# Fitting a nanobody to a DUF5619 protein

How does a binder cover an oily patch while satisfying the charges around it? This site on a bacterial DUF5619 domain-containing protein poses that problem: strands bearing nonpolar side chains lie beside an acidic loop and positively charged helix residues.

The target sequence: MVMASNELLGFTGNHVRLTIDNPDLDLELATNMAKEKAEELSDDPMLLAWSNGKTGEYYPTADCGSSNKPPWLVFAESRGADIAININDGEYIFLYLAF

The starting nanobody: QVQLQESGGGLVQAGGSLRLSCAASGQIDSLRIMGWFRQAPGKEREFVALINRRTGKTYYADSVQGRFTISRDNAETTVYLQMNSLKPEDTAVYYCAAGLRVTFPDESYFDYWGQGTQVTVSS

Predicted starting complex, target first:
Amino acid sequence: MVMASNELLGFTGNHVRLTIDNPDLDLELATNMAKEKAEELSDDPMLLAWSNGKTGEYYPTADCGSSNKPPWLVFAESRGADIAININDGEYIFLYLAF
Amino acid sequence: QVQLQESGGGLVQAGGSLRLSCAASGQIDSLRIMGWFRQAPGKEREFVALINRRTGKTYYADSVQGRFTISRDNAETTVYLQMNSLKPEDTAVYYCAAGLRVTFPDESYFDYWGQGTQVTVSS
């Protein structure tokens, strides 16, 4: 149960935690909420990666992870992601670059 | 509406360089991003490089990082793609693209496209 927060322990950018108590929360709503929050931190945030902890889906899928990090985090960090929106302790994670 | 016109394509030997240009005309004030995609025969169109017109920040595909540079002119109506250390696998039709908002570098989020310019890299 600590894996989602551990997945971002090394993240050096701005890590924003949101708690959303909405039984209808899904990827689309989470994406919109994350975008709104990222826009408070940067005028032009560019989404690089995301993880849906409810389904196990994530983006991008073409890269490999490392022994300590999932593929979506490795991808985003290597491209300079500096904003992480973490919804419900890893239920949804969105990684942005202040572009 | 917005029109995009690419130029600068051609034939070049491996290891060589080319510079592509994309001139934007029309109602360009609302454009936020401009960039380049490419499509090799038998493959899907893929992202190459992107520039934020307001901030000048750039973003590159892994396959071109360190070899290609996207830039813009002072009037912000033309973007360039300087392609160095070219490889045969860079052979493709290169397309200029422009969009009204910053988003994923995915072709479905770009609103305007040029006709393309051929780049051929011989070994």

Every structure and binding outcome here is computed rather than measured, so treat each as an informed guess. Residues are numbered sequentially along each chain, without an antibody numbering scheme.

Substitutions are always in the nanobody, whose binding loops are CDR1, CDR2 and CDR3. Each variant is made from the working design, the best so far, which is initially the starting nanobody.

## 1. Positions 33, 51 and 104

Ile33 in CDR1 and Ile51 in CDR2 graze target Phe99, while Phe104 in CDR3 rests against target Leu47, Leu48 and Tyr59. How would asparagine, methionine and alanine in their respective places change engagement?

They weaken predicted engagement, and the working design stays. No reliable pose emerges, but alanine plausibly leaves the nonpolar patch uncovered.

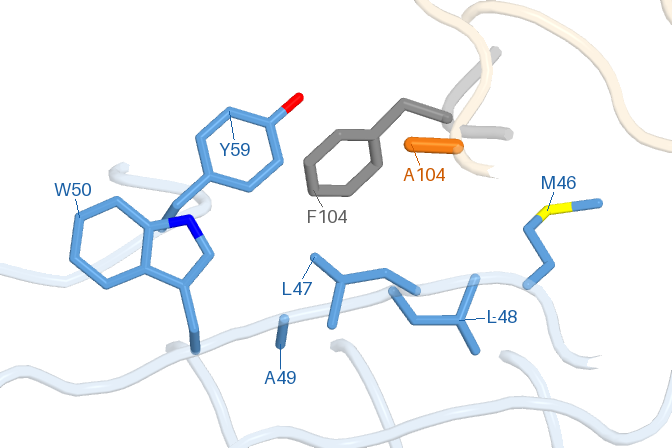
Alanine (orange) in place of Phe104 (gray), with target Leu47, Leu48 and Tyr59 (blue). Dashes in these pictures mark polar contacts in a single prediction; only those that persist from model to model count as bonds in the text.

## 2. Positions 52 and 54

In CDR2, Asn52 hydrogen-bonds to target Asp44 and the Phe99 backbone, and Arg54 forms salt bridges with target Asp43 and Asp44. With lysine in place of Asn52 and tryptophan in place of Arg54, is binding preserved?

No, predicted binding falls sharply, and both are dropped. The complex is uncertain, though losing a compact hydrogen-bonding group and a charge partner together could explain the fall.

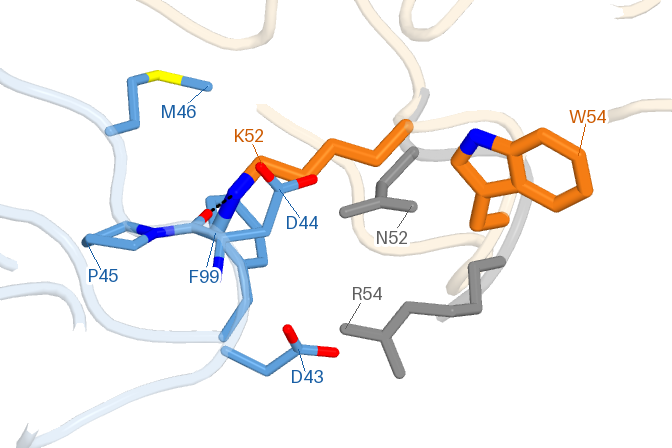
Lysine in place of Asn52 and tryptophan in place of Arg54, with target Asp43, Asp44 and Phe99.

## 3. Positions 99 and 101

The binder's Gly99 and Arg101, in CDR3, make no consistent target contact. How should a variant with alanine and glutamate in their respective places rank?

It is predicted to be level with the working design, which stays. Glu101 pairs with target Lys35, and Ile33 settles against target Phe99. However, Arg54 loses its salt bridges and binder Leu50 leaves target Phe99, so gains and losses may cancel.

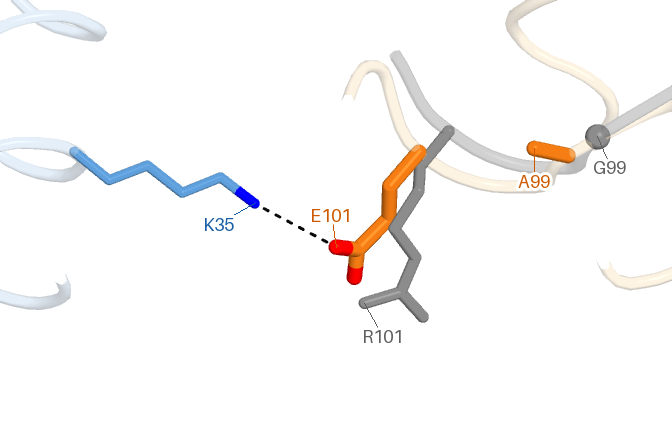
Glutamate in place of Arg101 and alanine in place of Gly99, with target Lys35.

## 4. Positions 51, 59 and 104

The binder's own Tyr59, in CDR2, lies against target Met46, Leu48, Arg79 and Phe99. With leucine there, tyrosine in place of peripheral Ile51 and isoleucine in place of strand-facing Phe104, is binding diminished?

Yes, modelled binding is diminished, and none is kept. The pose is unresolved, but smaller branched side chains may cover less surface than the two rings.

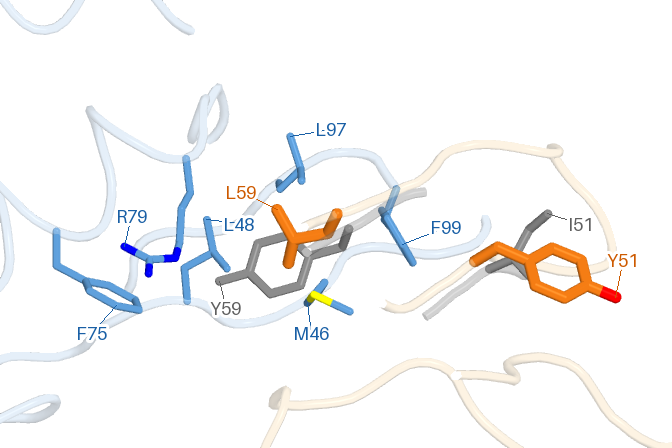
Leucine in place of binder Tyr59 and tyrosine in place of Ile51, with target Met46, Arg79 and Phe99.

## 5. Positions 51 and 59

Binder Ile51 only brushes the target, whereas binder Tyr59 reaches across its nonpolar patch. Is serine in place of the first, with alanine in place of the second, favourable or unfavourable?

The pair is predicted to be unfavourable and is set aside. Without a dependable pose, the missing tyrosine ring is only the likeliest suspect.

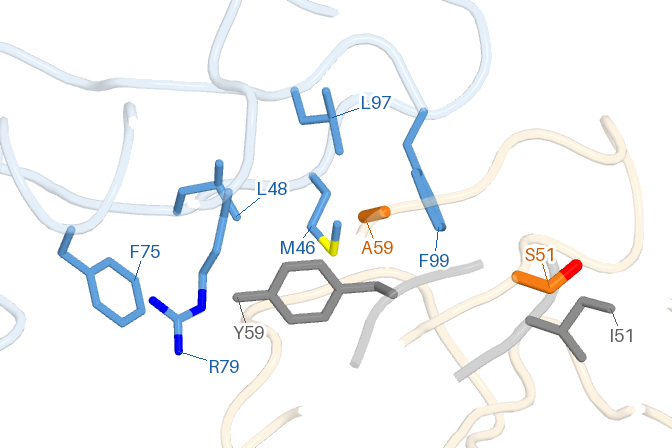
Alanine in place of binder Tyr59 and serine in place of Ile51, with target Met46, Leu48 and Phe99.

## 6. Positions 32 and 102

Arg32 in CDR1 pairs with target Asp44, and Val102 in CDR3 nestles against target Asp44, Met46 and Phe99. Which way does affinity move with lysine in place of Arg32 and arginine in place of Val102?

Computed affinity moves steeply downward, so neither is kept. The geometry is unclear, but a long, charged arginine may not fit where valine sits.

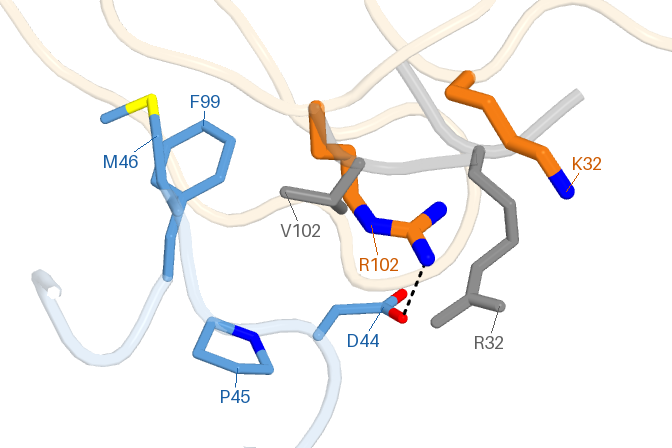
Arginine in place of Val102 and lysine in place of Arg32, with target Asp44, Met46 and Phe99.

## 7. Positions 32, 52 and 104

Arg32 and Asn52 both contact target Asp44, while Phe104 covers the strands. How would lysine in place of Arg32 and leucine in place of both others change engagement?

They greatly weaken modelled engagement and are dropped. No trustworthy pose results. Leucine cannot make asparagine's side-chain hydrogen bonds, which may contribute.

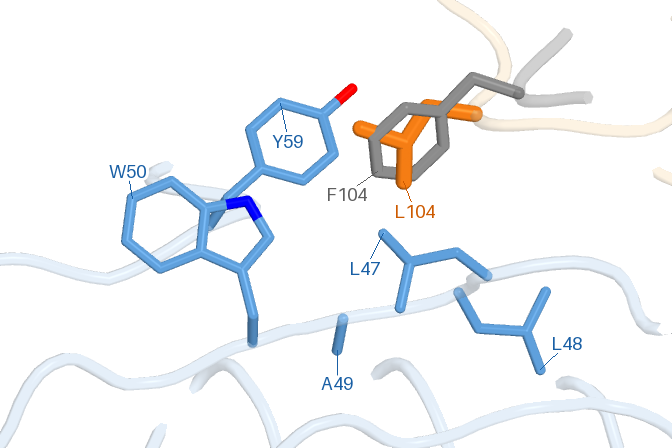
Leucine in place of Phe104, with target Leu47, Leu48 and Tyr59.

## 8. Positions 54, 57 and 104

Lys57 in CDR2 hydrogen-bonds to the target's Ala98 backbone and leans on its Phe99. Arg54 faces the acidic loop, and Phe104 the strands. With alanine in place of Arg54 and leucine in place of both Lys57 and Phe104, is binding preserved?

No, it is predicted to be reduced, and the working design stands. Lost polar contacts could be responsible, though the arrangement is too uncertain to tell.

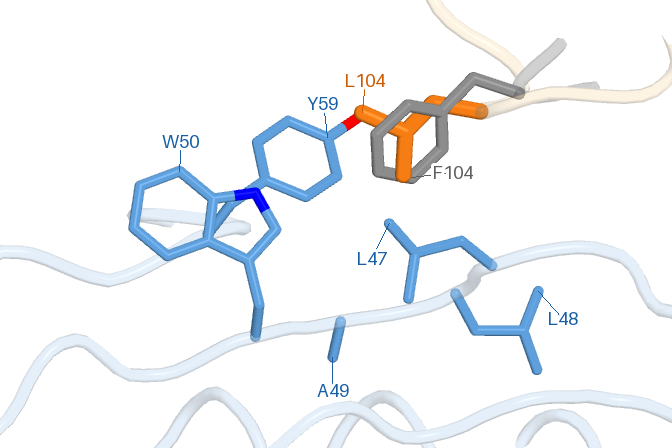
Leucine in place of Phe104, with target Leu47, Trp50 and Tyr59.

## 9. Positions 33, 54 and 105

Ile33 skims target Phe99, Arg54 pairs with the target aspartates, and Pro105 in CDR3 touches target Met46. Where does a variant with alanine, lysine and serine in their respective places rank?

Its predicted binding is far below that of the working design, which stays. No clear pose is available. Lysine retains the charge, so altered geometry or lost packing may be at fault.

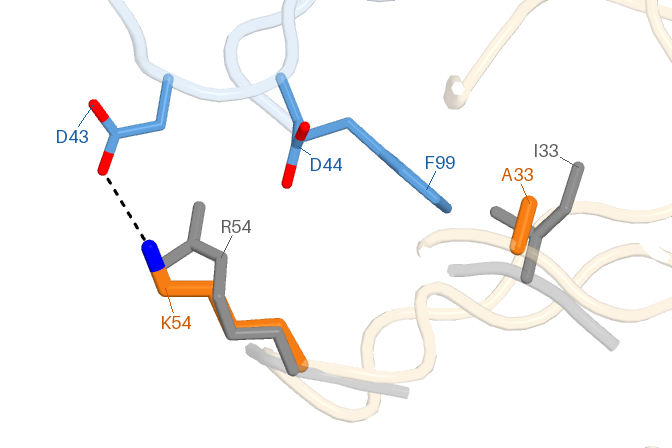
Lysine in place of Arg54 and alanine in place of Ile33, with target Asp43, Asp44 and Phe99.

## 10. Positions 32, 51 and 104

Arg32 meets target Asp44, Ile51 grazes target Phe99, and Phe104 lies on the strands. With lysine, valine and tryptophan in their respective places, is binding diminished?

Yes, computed binding is diminished, and none carries forward. Tryptophan may be too bulky here, but there is no reliable pose to check.

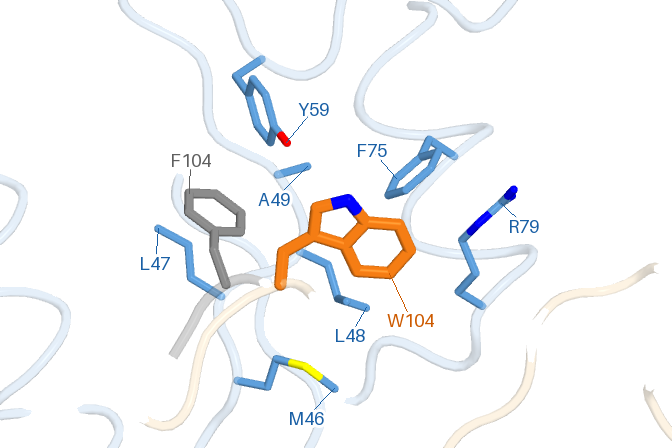
Tryptophan in place of Phe104, with target Leu47, Leu48, Tyr59 and Phe75.

## 11. Positions 59, 102 and 104

Binder Tyr59 and Val102 share target Met46 and Phe99, while Phe104 touches target Leu47 and Leu48. Are tryptophan, threonine and tyrosine in their respective places favourable or unfavourable?

They are predicted to be unfavourable and are left behind. The placement is doubtful; extra bulk at 59 or polarity at 102 could disturb packing.

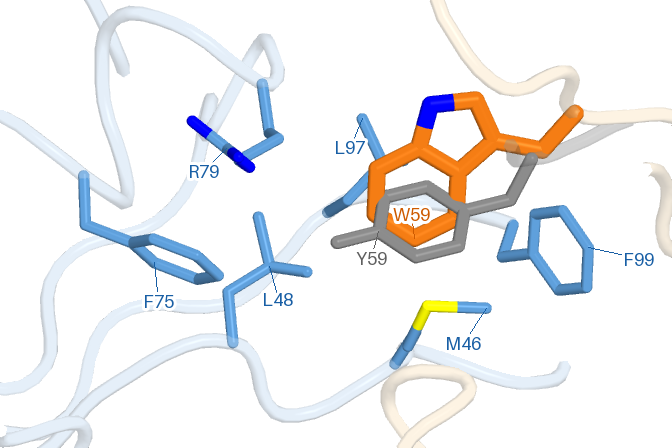
Tryptophan in place of binder Tyr59, with target Met46, Leu48, Arg79 and Phe99.

## 12. Positions 55, 100 and 104

Thr55 in CDR2 hydrogen-bonds to the target's Phe99 backbone, Leu100 in CDR3 has no lasting contact, and Phe104 covers the strands. Which way does affinity move with serine, isoleucine and tyrosine in their respective places?

Predicted affinity stays about put, as does the working design. Ser55 keeps the hydrogen bond, and Tyr104 touches target Leu48, Tyr59 and Phe75, giving up Leu47. Similar chemistry seems to do a similar job.

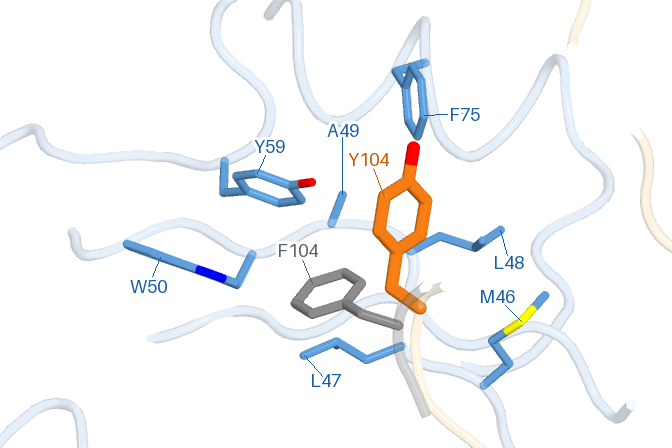
Tyrosine in place of Phe104, with target Leu48, Tyr59 and Phe75.

## 13. Positions 55 and 104

Thr55 holds the target's Phe99 backbone, and Phe104 rests on target Leu47, Leu48 and Tyr59. How would arginine in place of Thr55 and methionine in place of Phe104 change engagement?

They greatly strengthen predicted engagement, and this variant becomes the working design. Arg55 keeps the hydrogen bond, while Met104 lies against target Leu47 and Tyr59. Binder Thr103 gains a backbone-to-backbone hydrogen bond with target Leu47, and Ile33 closes onto target Phe99.

Flexible methionine may let CDR3 settle against the strand, and arginine may suit the nearby acidic loop. Neither substitution can be credited alone.

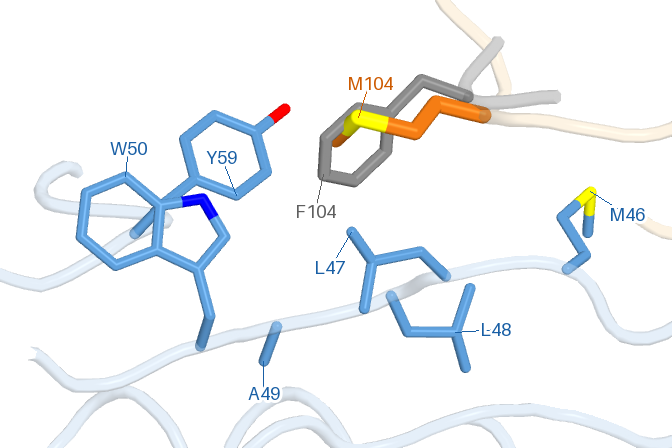
Methionine in place of Phe104, with target Leu47, Leu48 and Tyr59.

## 14. Positions 33, 101 and 103

Ile33 now touches target Phe99, Arg101 sits near the like-charged target Lys35, and Thr103 bonds to the target's Leu47 backbone. With valine, glutamate and glycine in their respective places, is binding preserved?

Modelled binding is preserved and improved, so all three join the working design. Val33 and Gly103 retain the old contacts, and Glu101 forms a salt bridge with target Lys35. Turning repulsion into attraction plausibly helps, though its share is not isolated. Glutamate brings no net gain in variant 3, perhaps because other contacts are lost there.

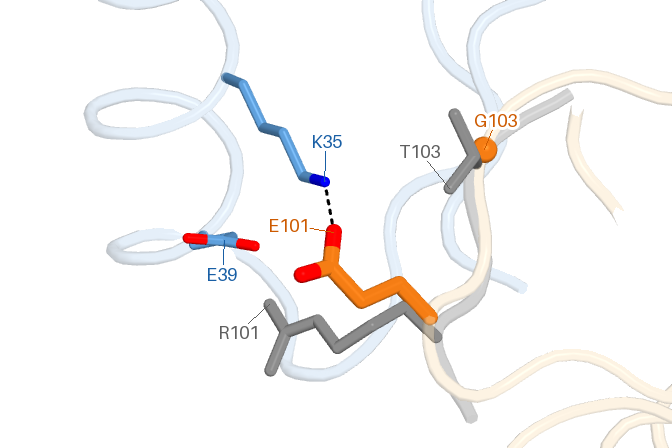
Glycine in place of Thr103 and glutamate in place of Arg101, with target Lys35 and Glu39.

## 15. Positions 32, 99 and 110

Arg32 pairs with target Asp44, while Gly99 and Phe110 in CDR3 lack stable target contacts. How should a variant with lysine, alanine and methionine in their respective places rank?

Its computed binding is about level with the working design, which stays. Lys32 keeps the salt bridge and the others remain uninvolved, probably explaining the tie.

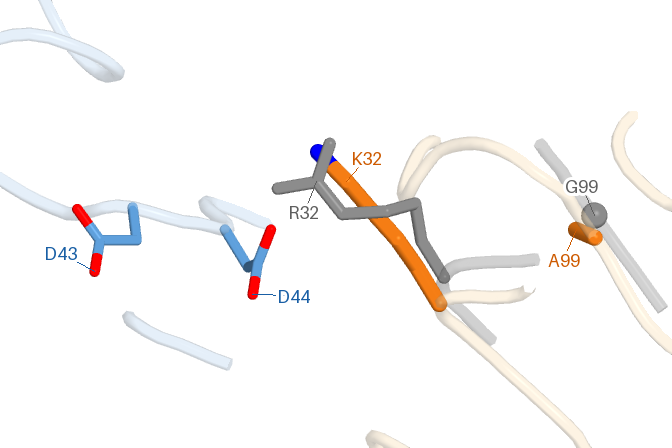
Lysine in place of Arg32 and alanine in place of Gly99, with target Asp43 and Asp44.

## 16. Positions 32 and 110

With just lysine in place of Arg32, the partner of target Asp44, and methionine in place of noncontacting Phe110, is binding diminished?

No, predicted binding is essentially unchanged, and the working design is retained. The salt bridge survives, although binder Lys57 loses contact with target Leu97. Either positive side chain seems adequate at 32 in this background.

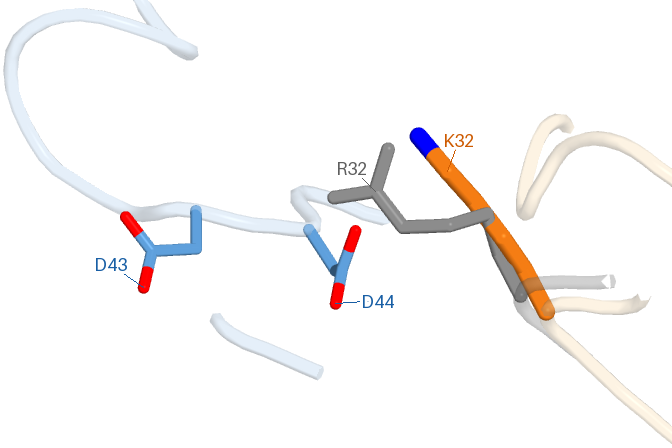
Lysine in place of Arg32, with target Asp43 and Asp44.

## What this target wants

The best design is variant 14, predicted to bind far better than the start, with a confidently modelled interface. It carries Val33, Arg55, Glu101, Gly103 and Met104.

Its sequence: QVQLQESGGGLVQAGGSLRLSCAASGQIDSLRVMGWFRQAPGKEREFVALINRRRGKTYYADSVQGRFTISRDNAETTVYLQMNSLKPEDTAVYYCAAGLEVGMPDESYFDYWGQGTQVTVSS

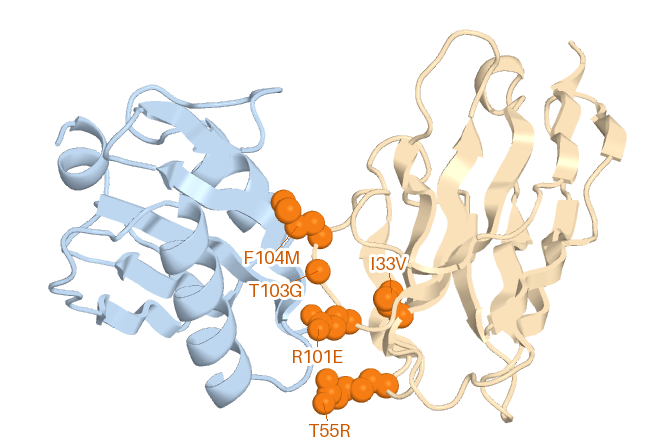
The final complex, with the target pale blue, the binder pale orange and side chains that differ from the start as orange spheres.

The predictions favour a nonpolar centre. Binder Tyr59 and compact Val102 cover target Met46 and Phe99, supported by binder Val33, Leu50, Pro105 and the long side chain of Lys57. Flexible Met104 rests on target Leu47 and Tyr59, beside a backbone hydrogen bond from binder position 103.

Around that centre, they favour complementary polar groups: a positive residue at 32 and hydrogen-bonding Asn52 for target Asp44, Arg55 for target Asp43, Glu101 for target Lys35, and framework Asp62 for target Arg79.

They discourage replacing binder Asn52, Arg54, Tyr59 or Pro105, putting charge or polarity at 102, and using alanine or tryptophan at 104. These cautions are tentative, because each comes from combined substitutions whose poses remain uncertain.